Nanobody mutations at the surface of a GIY-YIG domain-containing protein

The target is a GIY-YIG domain-containing protein with the sequence: MYFVYLLGCKDGSIYTGITNDLKQRLNRHKKGKGGNYTRAKGAEKILYTEQHANRSSALKREAEIKRLTRQKKLDLIQSSA

The starting nanobody, numbered sequentially rather than by an antibody scheme, is: QVQLQESGGGLVQAGGSLRLSCAASGSGLRILNTGWYRQAPGKQRELVAAIASSGFTDYANSVKGRFTISRDNAANTVYLQMNSLKPEDTAVYYCNVRVVNRRNIVLDYWGQGTQVTVSS

Structure prediction before any mutation:
């Protein structure tokens, strides 16, 4: 099982990531061990997640989301529950 | 903090339909996604369907085209419409809600499960 997620950074930027363990991955971001991008930008909080039944669906979706404009990413985040 | 109530399970003949409901109650948390899982005797629990806060949905290959997840935001309820049921769909179905709290901690809440039995 895989997650595609959007992470808000302290400078206001939005990071797109993928993981098979969301809680562990978020902990790594908080400790500055989530990669160079989020360490340099300052990972702040999880904004959005999608849950995927298989890896190929998740990888395709991650690539699609990375190509979205900032406003389109905000649209995903701001949809009503 | 979040309480989940599943309903709608039961006994049905193959080819039949059921609609499961998962009503959420509680406060102070932001919902990230909701999903339905199932566990058959002697098998691992598996993701059946998921819906993100955006409305994006994904399905296990074994149920695609037969099952539909949907959400009623006014009722704080997520549904699983199960059509063309097969004996291999027999399982306990669990609702899962994933939230993030104000301390940016991800939490999972699970329902108690509802039995679905599909007879041949």
């Amino acid at each position: 099982m895989y997650f595609v997620y959007l992470l808000g950074c302290k400078d206001g930027s939005i990071y797109t990531g993928i993981t098979n363990d969301l809680k562990q991955r978020l902990n790594r971001h908080k400790k500055g061990k989530g990669g160079n991008y989020t360490r340099a930008k300052g990972a702040e909080k999880i904004l959005y997640t999608e849950q995927h039944a298989n890896r190929s669906s998740a990888l395709k979706r991650e690539a699609e989301i990375k190509r979205l404009t900032r406003q389109k990413k905000l649209d995903l985040i701001q949809s009503s529950a | 903090q979040v309480q989940l109530q599943e309903s709608g399970g039961g006994l049905v003949q193959a080819g039949g339909s059921l609609r499961l409901s998962c009503a959420a109650s509680g406060s102070g948390l932001r919902i990230l996604n909701t999903g339905w899982y199932r566990q058959a005797p002697g098998k691992q629990r598996e993701l059946v369907a998921a819906i993100a806060s955006s409305g994006f949905t994904d399905y296990a290959n074994s149920v695609k085209g037969r099952f539909t997840i949907s959400r009623d935001n006014a009722a704080n309820t997520v549904y699983l419409q199960m059509n063309s049921l097969k004996p291999e769909d027999t399982a306990v179905y669990y609702c899962n809600v994933r939230v993030v709290n104000r301390r940016n901690i991800v939490l999972d809440y699970w329902g108690q499960g509802t039995q679905v039995t599909v007879s041949s």

All structures and binding outcomes described here are computed predictions, and none is an experimental measurement.

Round 1 introduces S54E+N104L, and the variant ranks far lower than the starting design. Originally, S54 in CDR2 hydrogen-bonds to target Y48 and rests against L76, while N104 in CDR3 hydrogen-bonds to the target backbone at K30, E44 and I46. Leucine's side chain cannot form such bonds, and glutamate brings charge near a hydrophobic patch. Either could explain why no reliable binding pose emerges.

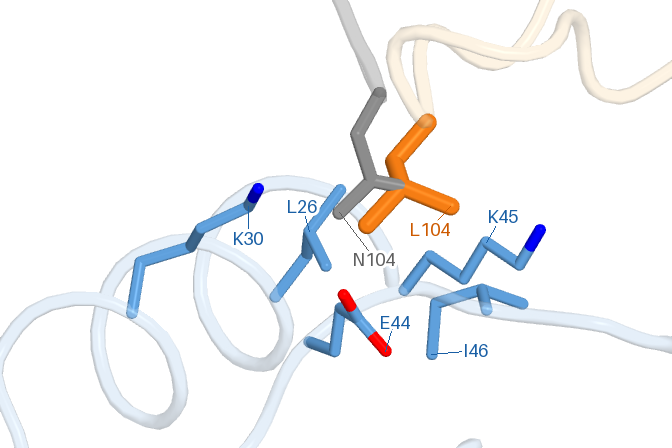
Binder mutation N104L near target K30, E44 and I46, with the old side chain gray, the new one orange and target residues blue. Each close-up shows one of several predicted models, with close polar atoms joined by dashes; the text counts only contacts that most of the models share.

Round 2 tests F56Y in CDR2, which is predicted to be advantageous. Tyrosine lies against target E50, H52 and R61, as phenylalanine did. Its hydroxyl may suit these polar neighbors, although it makes no identified hydrogen bond. Elsewhere, binder N61 gains a hydrogen bond to target N54, and binder N104 stops packing against target K30. The F56Y variant becomes the current lead.

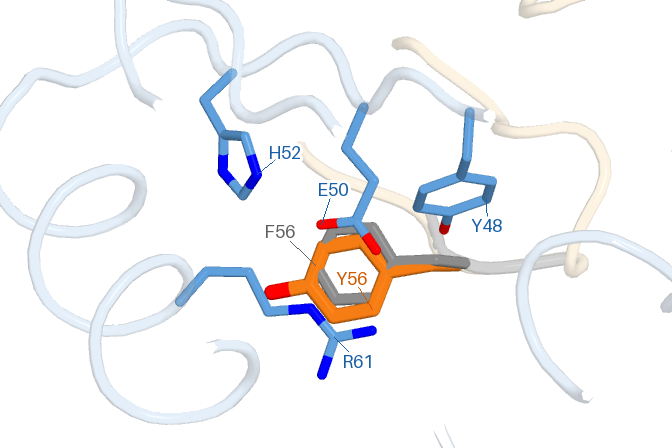
Binder mutation F56Y beside target E50, H52 and R61.

With R30F+S54A in round 3, predicted binding is much weaker. In CDR1, R30 hydrogen-bonds to the backbone of target I46 and L47, whereas phenylalanine finds no lasting contact. Alanine at binder position 54 fits against target Y48 and L76 but lacks the hydroxyl that bonded to Y48. Both mutations remove hydrogen bonds, so their effects cannot be separated.

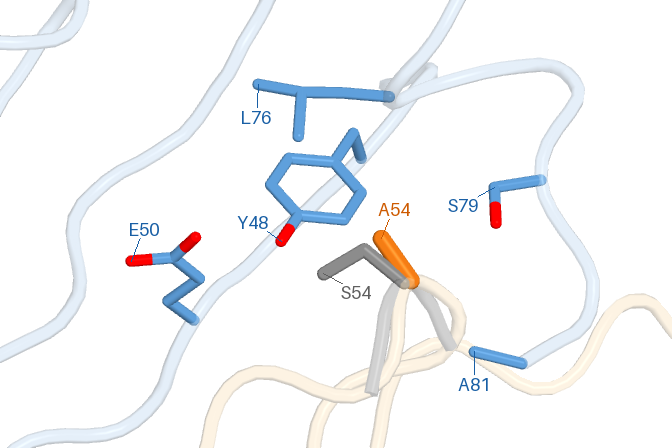
Binder mutation S54A beside target Y48 and L76.

Round 4 combines R30F+D58T and ranks far below the current lead. Phenylalanine again gives up arginine's backbone bonds, only grazing target L47 and S80. In CDR2, D58 hydrogen-bonds to target S57 and the backbone of A53; the shorter reach of threonine's polar group may be why it bonds to the Q51 backbone instead. The bond from binder N61 to target N54 also disappears.

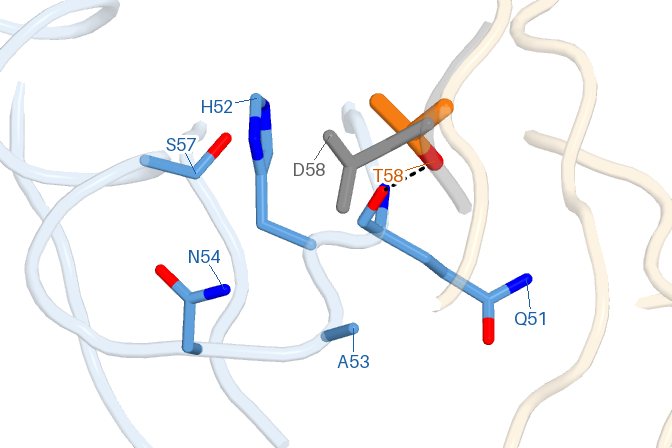
Binder mutation D58T near target Q51, H52, A53 and S57.

In round 5, S53T+S54W is predicted to be severely damaging, and the nanobody cannot be placed with confidence. Binder S53 only brushes target Y48 and the C-terminal residues, but S54 is hydrogen-bonded to Y48. Tryptophan removes the serine hydroxyl and probably needs more room than this site offers, though threonine may contribute too.

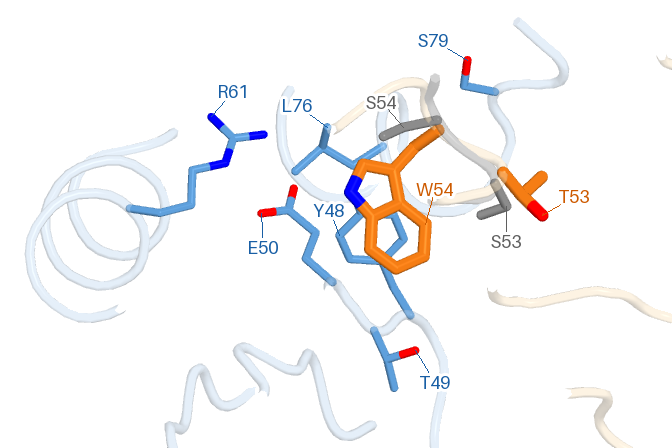
Binder mutations S53T+S54W near target Y48, L76 and S79, overlaid on the earlier design's pose.

Round 6 brings R98N+L107D into CDR3, and the variant ranks higher. Asparagine keeps arginine's packing against target F3 but loses its hydrogen bond to Q51, which now bonds to binder N96. Where leucine had no stable contact, D107 forms a salt bridge with target K23. Binder V106 also gains packing on target I46, while a few contacts elsewhere lapse. The added charge pair is a plausible benefit, but neither mutation is tested alone. Both are carried forward in the current lead.

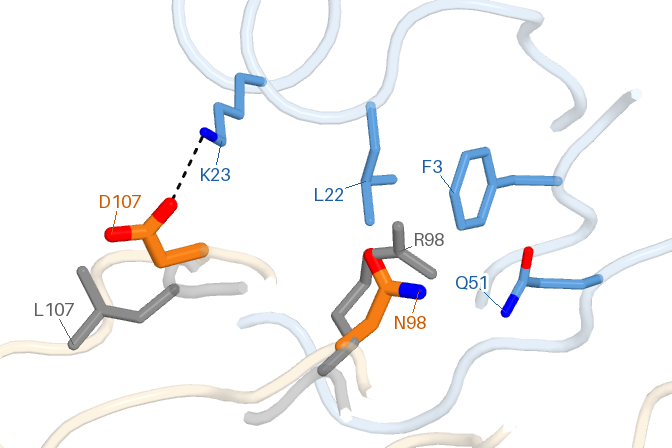
Binder mutations R98N+L107D with target F3, K23 and Q51.

Predicted binding is far weaker for A52R+D108E in round 7, with no dependable pose. In CDR2, the small A52 sits against target Y48 and E50, where arginine is likely to be crowded despite the nearby negative charge. Binder D108 pairs with target K23, and glutamate preserves that charge on a longer side chain. Crowding at position 52 therefore seems the likelier cause.

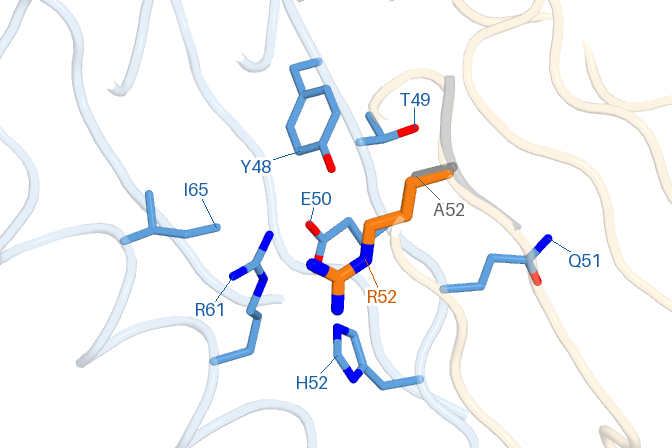
Binder mutation A52R near target Y48 and E50, overlaid on the earlier design's pose.

Round 8 tries A50Y+Y59H in CDR2, and this pair ranks much lower. Binder A50 lies directly against target Q51, while binder Y59 has only a glancing contact with target A53. The variant has no convincing pose to inspect, but an aromatic ring in place of a methyl group could hold the two surfaces apart.

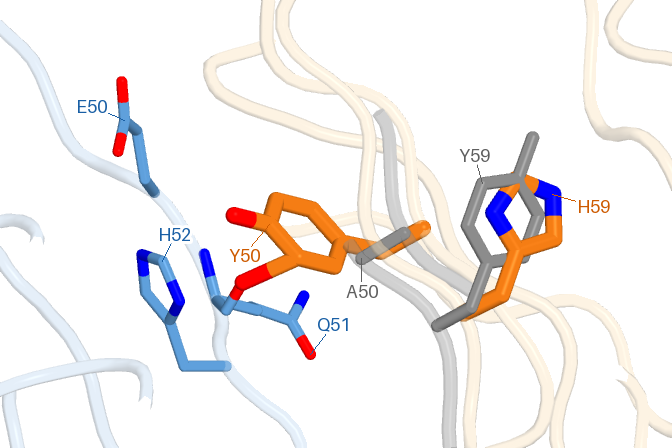
Binder mutations A50Y+Y59H, shown with target E50, Q51 and H52.

In round 9, N33S+D108Q gives stronger predicted binding. In CDR1, serine keeps asparagine's hydrogen bond and packing with target Q51 but drops the bond to T49. Q108 gives up the salt bridge to target K23 and lightly touches M1 and F3, leaving binder D107 to pair with the lysine. Packing on target M1 passes from binder L47 to Y37. These contacts do not readily explain the gain. Both mutations join the current lead.

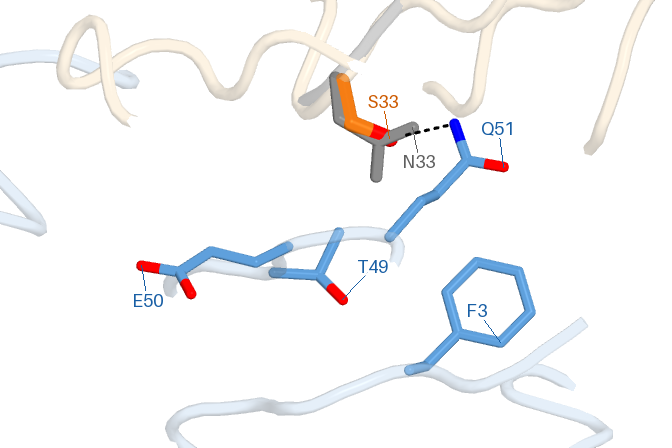
Binder mutation N33S beside target T49 and Q51.

Round 10 makes the single mutation N96K in CDR3, which is predicted to be highly damaging. Asparagine hydrogen-bonds to target Q51, whereas lysine merely skims M1, F3 and Q51. New contacts from binder R30, V100 and N104 do not compensate. This suggests that a short, neutral partner for Q51 fits better here than a long, charged one.

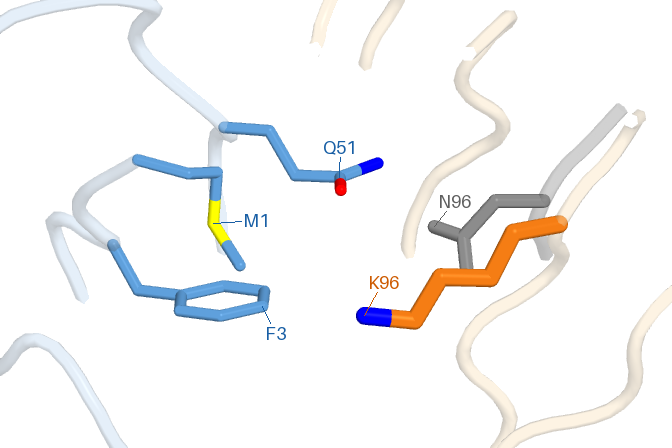
Binder mutation N96K near target M1, F3 and Q51.

The CDR1 pair R30L+L32Y, in round 11, ranks far lower. Binder R30 has no persistent target contact in the current lead, and leucine hardly reaches target A81. Y32 lies against target T49 as L32 did, yet the distant salt bridge between binder D107 and target K23 is lost. The local contacts explain little, although a change in loop shape could shift the whole nanobody.

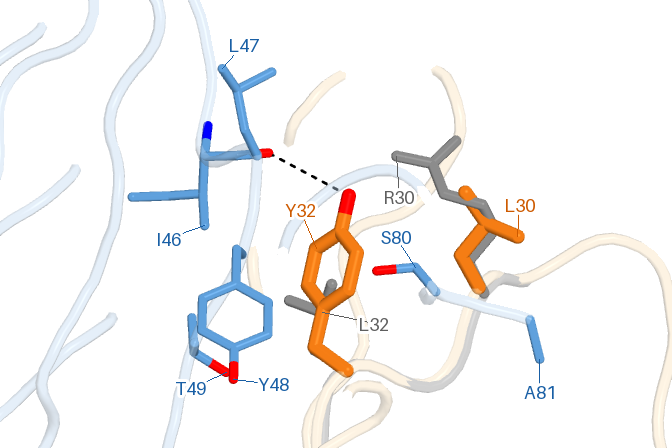
Binder mutations R30L+L32Y near target T49 and A81.

Round 12 tests L32N+S53T, and predicted binding is again much weaker. Binder N32 adds hydrogen bonds to the backbone of target Y48 and T49, binder S33 gains one to T49, and T53 stays as peripheral as serine. However, binder D58 and N98 lose their packing on target H52 and F3, respectively. Extra hydrogen bonds need not help, perhaps because burying polar groups costs them their bonds to water.

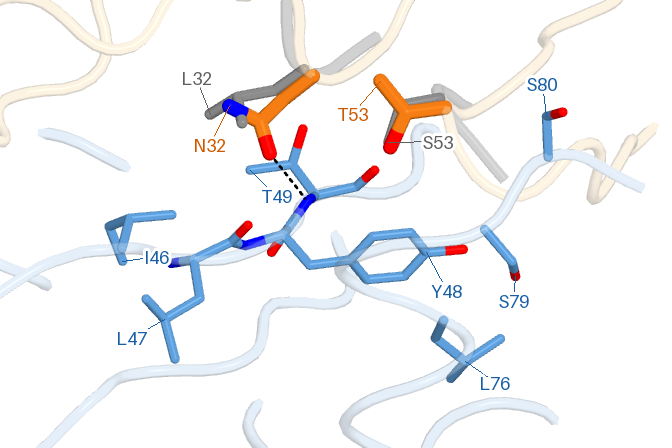
Binder mutations L32N+S53T near target Y48, T49, L76 and S79.

For A50M+N96D in round 13, the predicted damage is large and the pose is uncertain. Both original residues contact target Q51, A50 by packing and N96 by a hydrogen bond. Methionine adds bulk, while aspartate replaces an amide with a charged group that cannot donate a hydrogen bond. Either could disturb the fit around Q51.

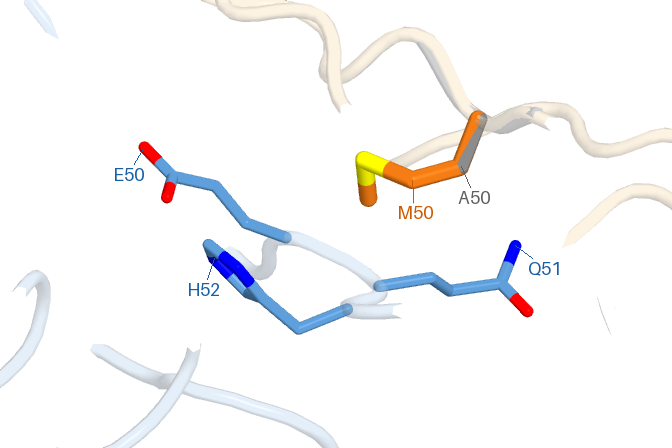
Binder mutation A50M near target Q51, overlaid on the earlier design's pose.

Round 14 pairs A52L+S53T, which ranks well below the current lead and yields no trustworthy pose. Like arginine earlier, leucine enlarges the binder side chain resting on target Y48 and E50, suggesting a limit on size regardless of charge. Binder S53 makes only faint contacts, but S53T appears in two other heavily penalized variants and may share responsibility.

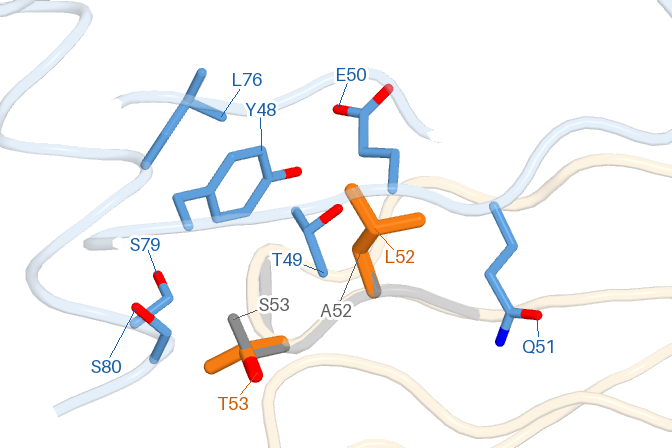
Binder mutations A52L+S53T near target Y48, E50 and S79, overlaid on the earlier design's pose.

With S33G+D107F in round 15, predicted binding is weaker. Glycine loses serine's hydrogen bond to target Q51, and binder N96 loses its bond to the same residue. Phenylalanine cannot replace the salt bridge to target K23 and makes no consistent contact. The losses at these two polar sites apparently outweigh new contacts with target E44 and I46.

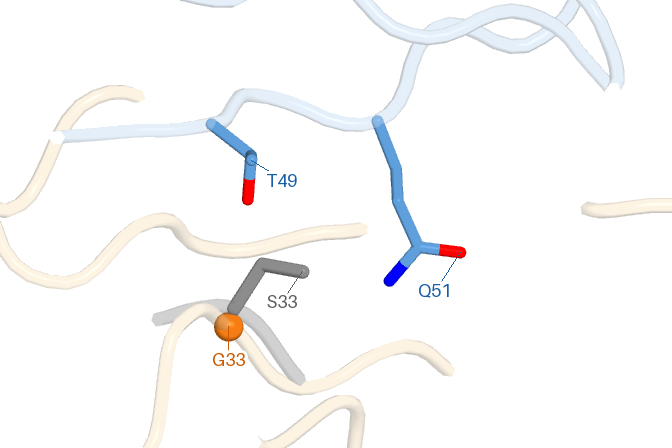
Binder mutation S33G beside target T49 and Q51.

In round 16, S53V+N96H ranks lower. Valine packs against target Y48, which serine only brushed, and binder L32 and V100 gain contact with target I46. Histidine, however, scarcely touches target Q51 and loses asparagine's hydrogen bond. That fits the results with lysine and aspartate at position 96, although valine's own effect remains unknown.

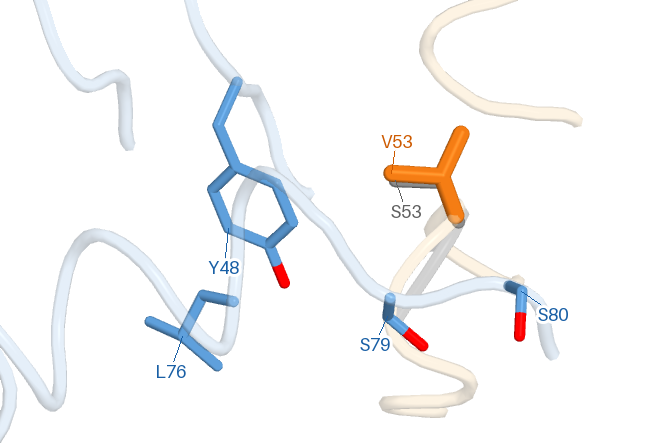
Binder mutation S53V near target Y48, L76, S79 and S80.

Round 17 introduces G35K+Y59V, and the pair is predicted to be very damaging, with no well-defined pose. Binder G35 in CDR1 makes slight contact with target Q51, so lysine probably intrudes into an already occupied space. Binder Y59 has little contact with the target, but replacing it could alter the support for CDR2.

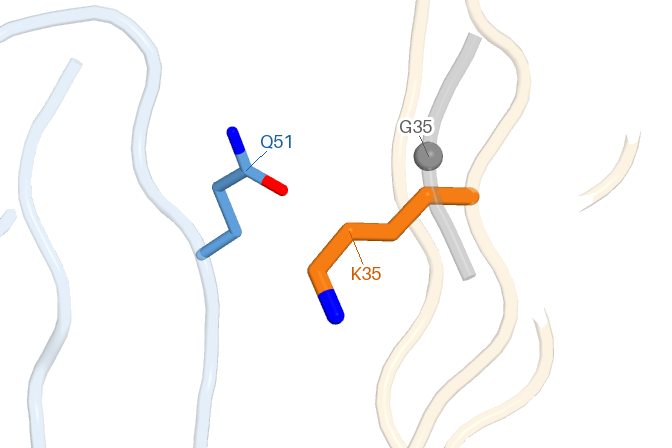
Binder mutation G35K beside target Q51.

The best design is the lead from round 9, carrying N33S+F56Y+R98N+L107D+D108Q. It ranks far higher than the starting design, and its interface is predicted with confidence. Its sequence is: QVQLQESGGGLVQAGGSLRLSCAASGSGLRILSTGWYRQAPGKQRELVAAIASSGYTDYANSVKGRFTISRDNAANTVYLQMNSLKPEDTAVYYCNVNVVNRRNIVDQYWGQGTQVTVSS

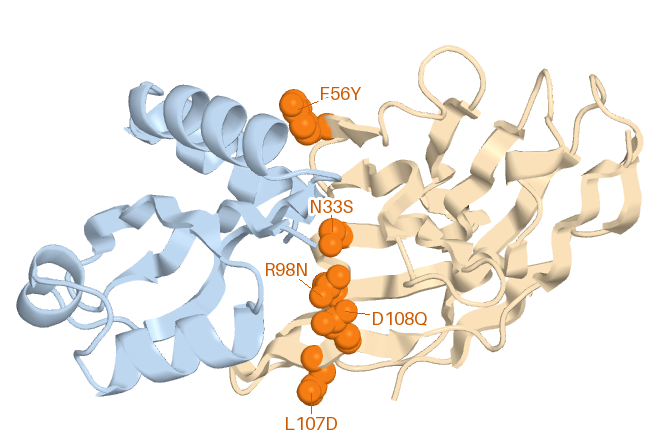
The final complex, with the target pale blue, the binder pale orange and the side chains that differ from the start as orange spheres.

The predictions favor a binder that fits closely along the target strand from Y48 to H52. Target Q51 is central, with hydrogen bonds from binder S33, Y37 and N96 and packing from L47 and A50. Position 96 is best left as asparagine, and position 33 suits a small polar side chain. Small residues are favored at binder positions 35, 50 and 52, as is serine at 54 for its bond to target Y48. Tyrosine is preferred to phenylalanine at 56, against target E50, H52 and R61, and aspartate at 58 reaches target S57 and the A53 backbone.

Around this center, the favored design places leucine at 32 against target T49, asparagine at 98 against F3, valine at 106 against L22 and I46, and an acidic side chain at 107 opposite K23. The predictions argue against adding bulk near target Y48 and Q51 or removing the hydrogen bonds from binder positions 54, 58 and 96. They also counsel caution in replacing binder R30, S53, Y59 or N104. Apart from F56Y and N96K, however, every mutation is tested in a pair, so most of these preferences remain inferences.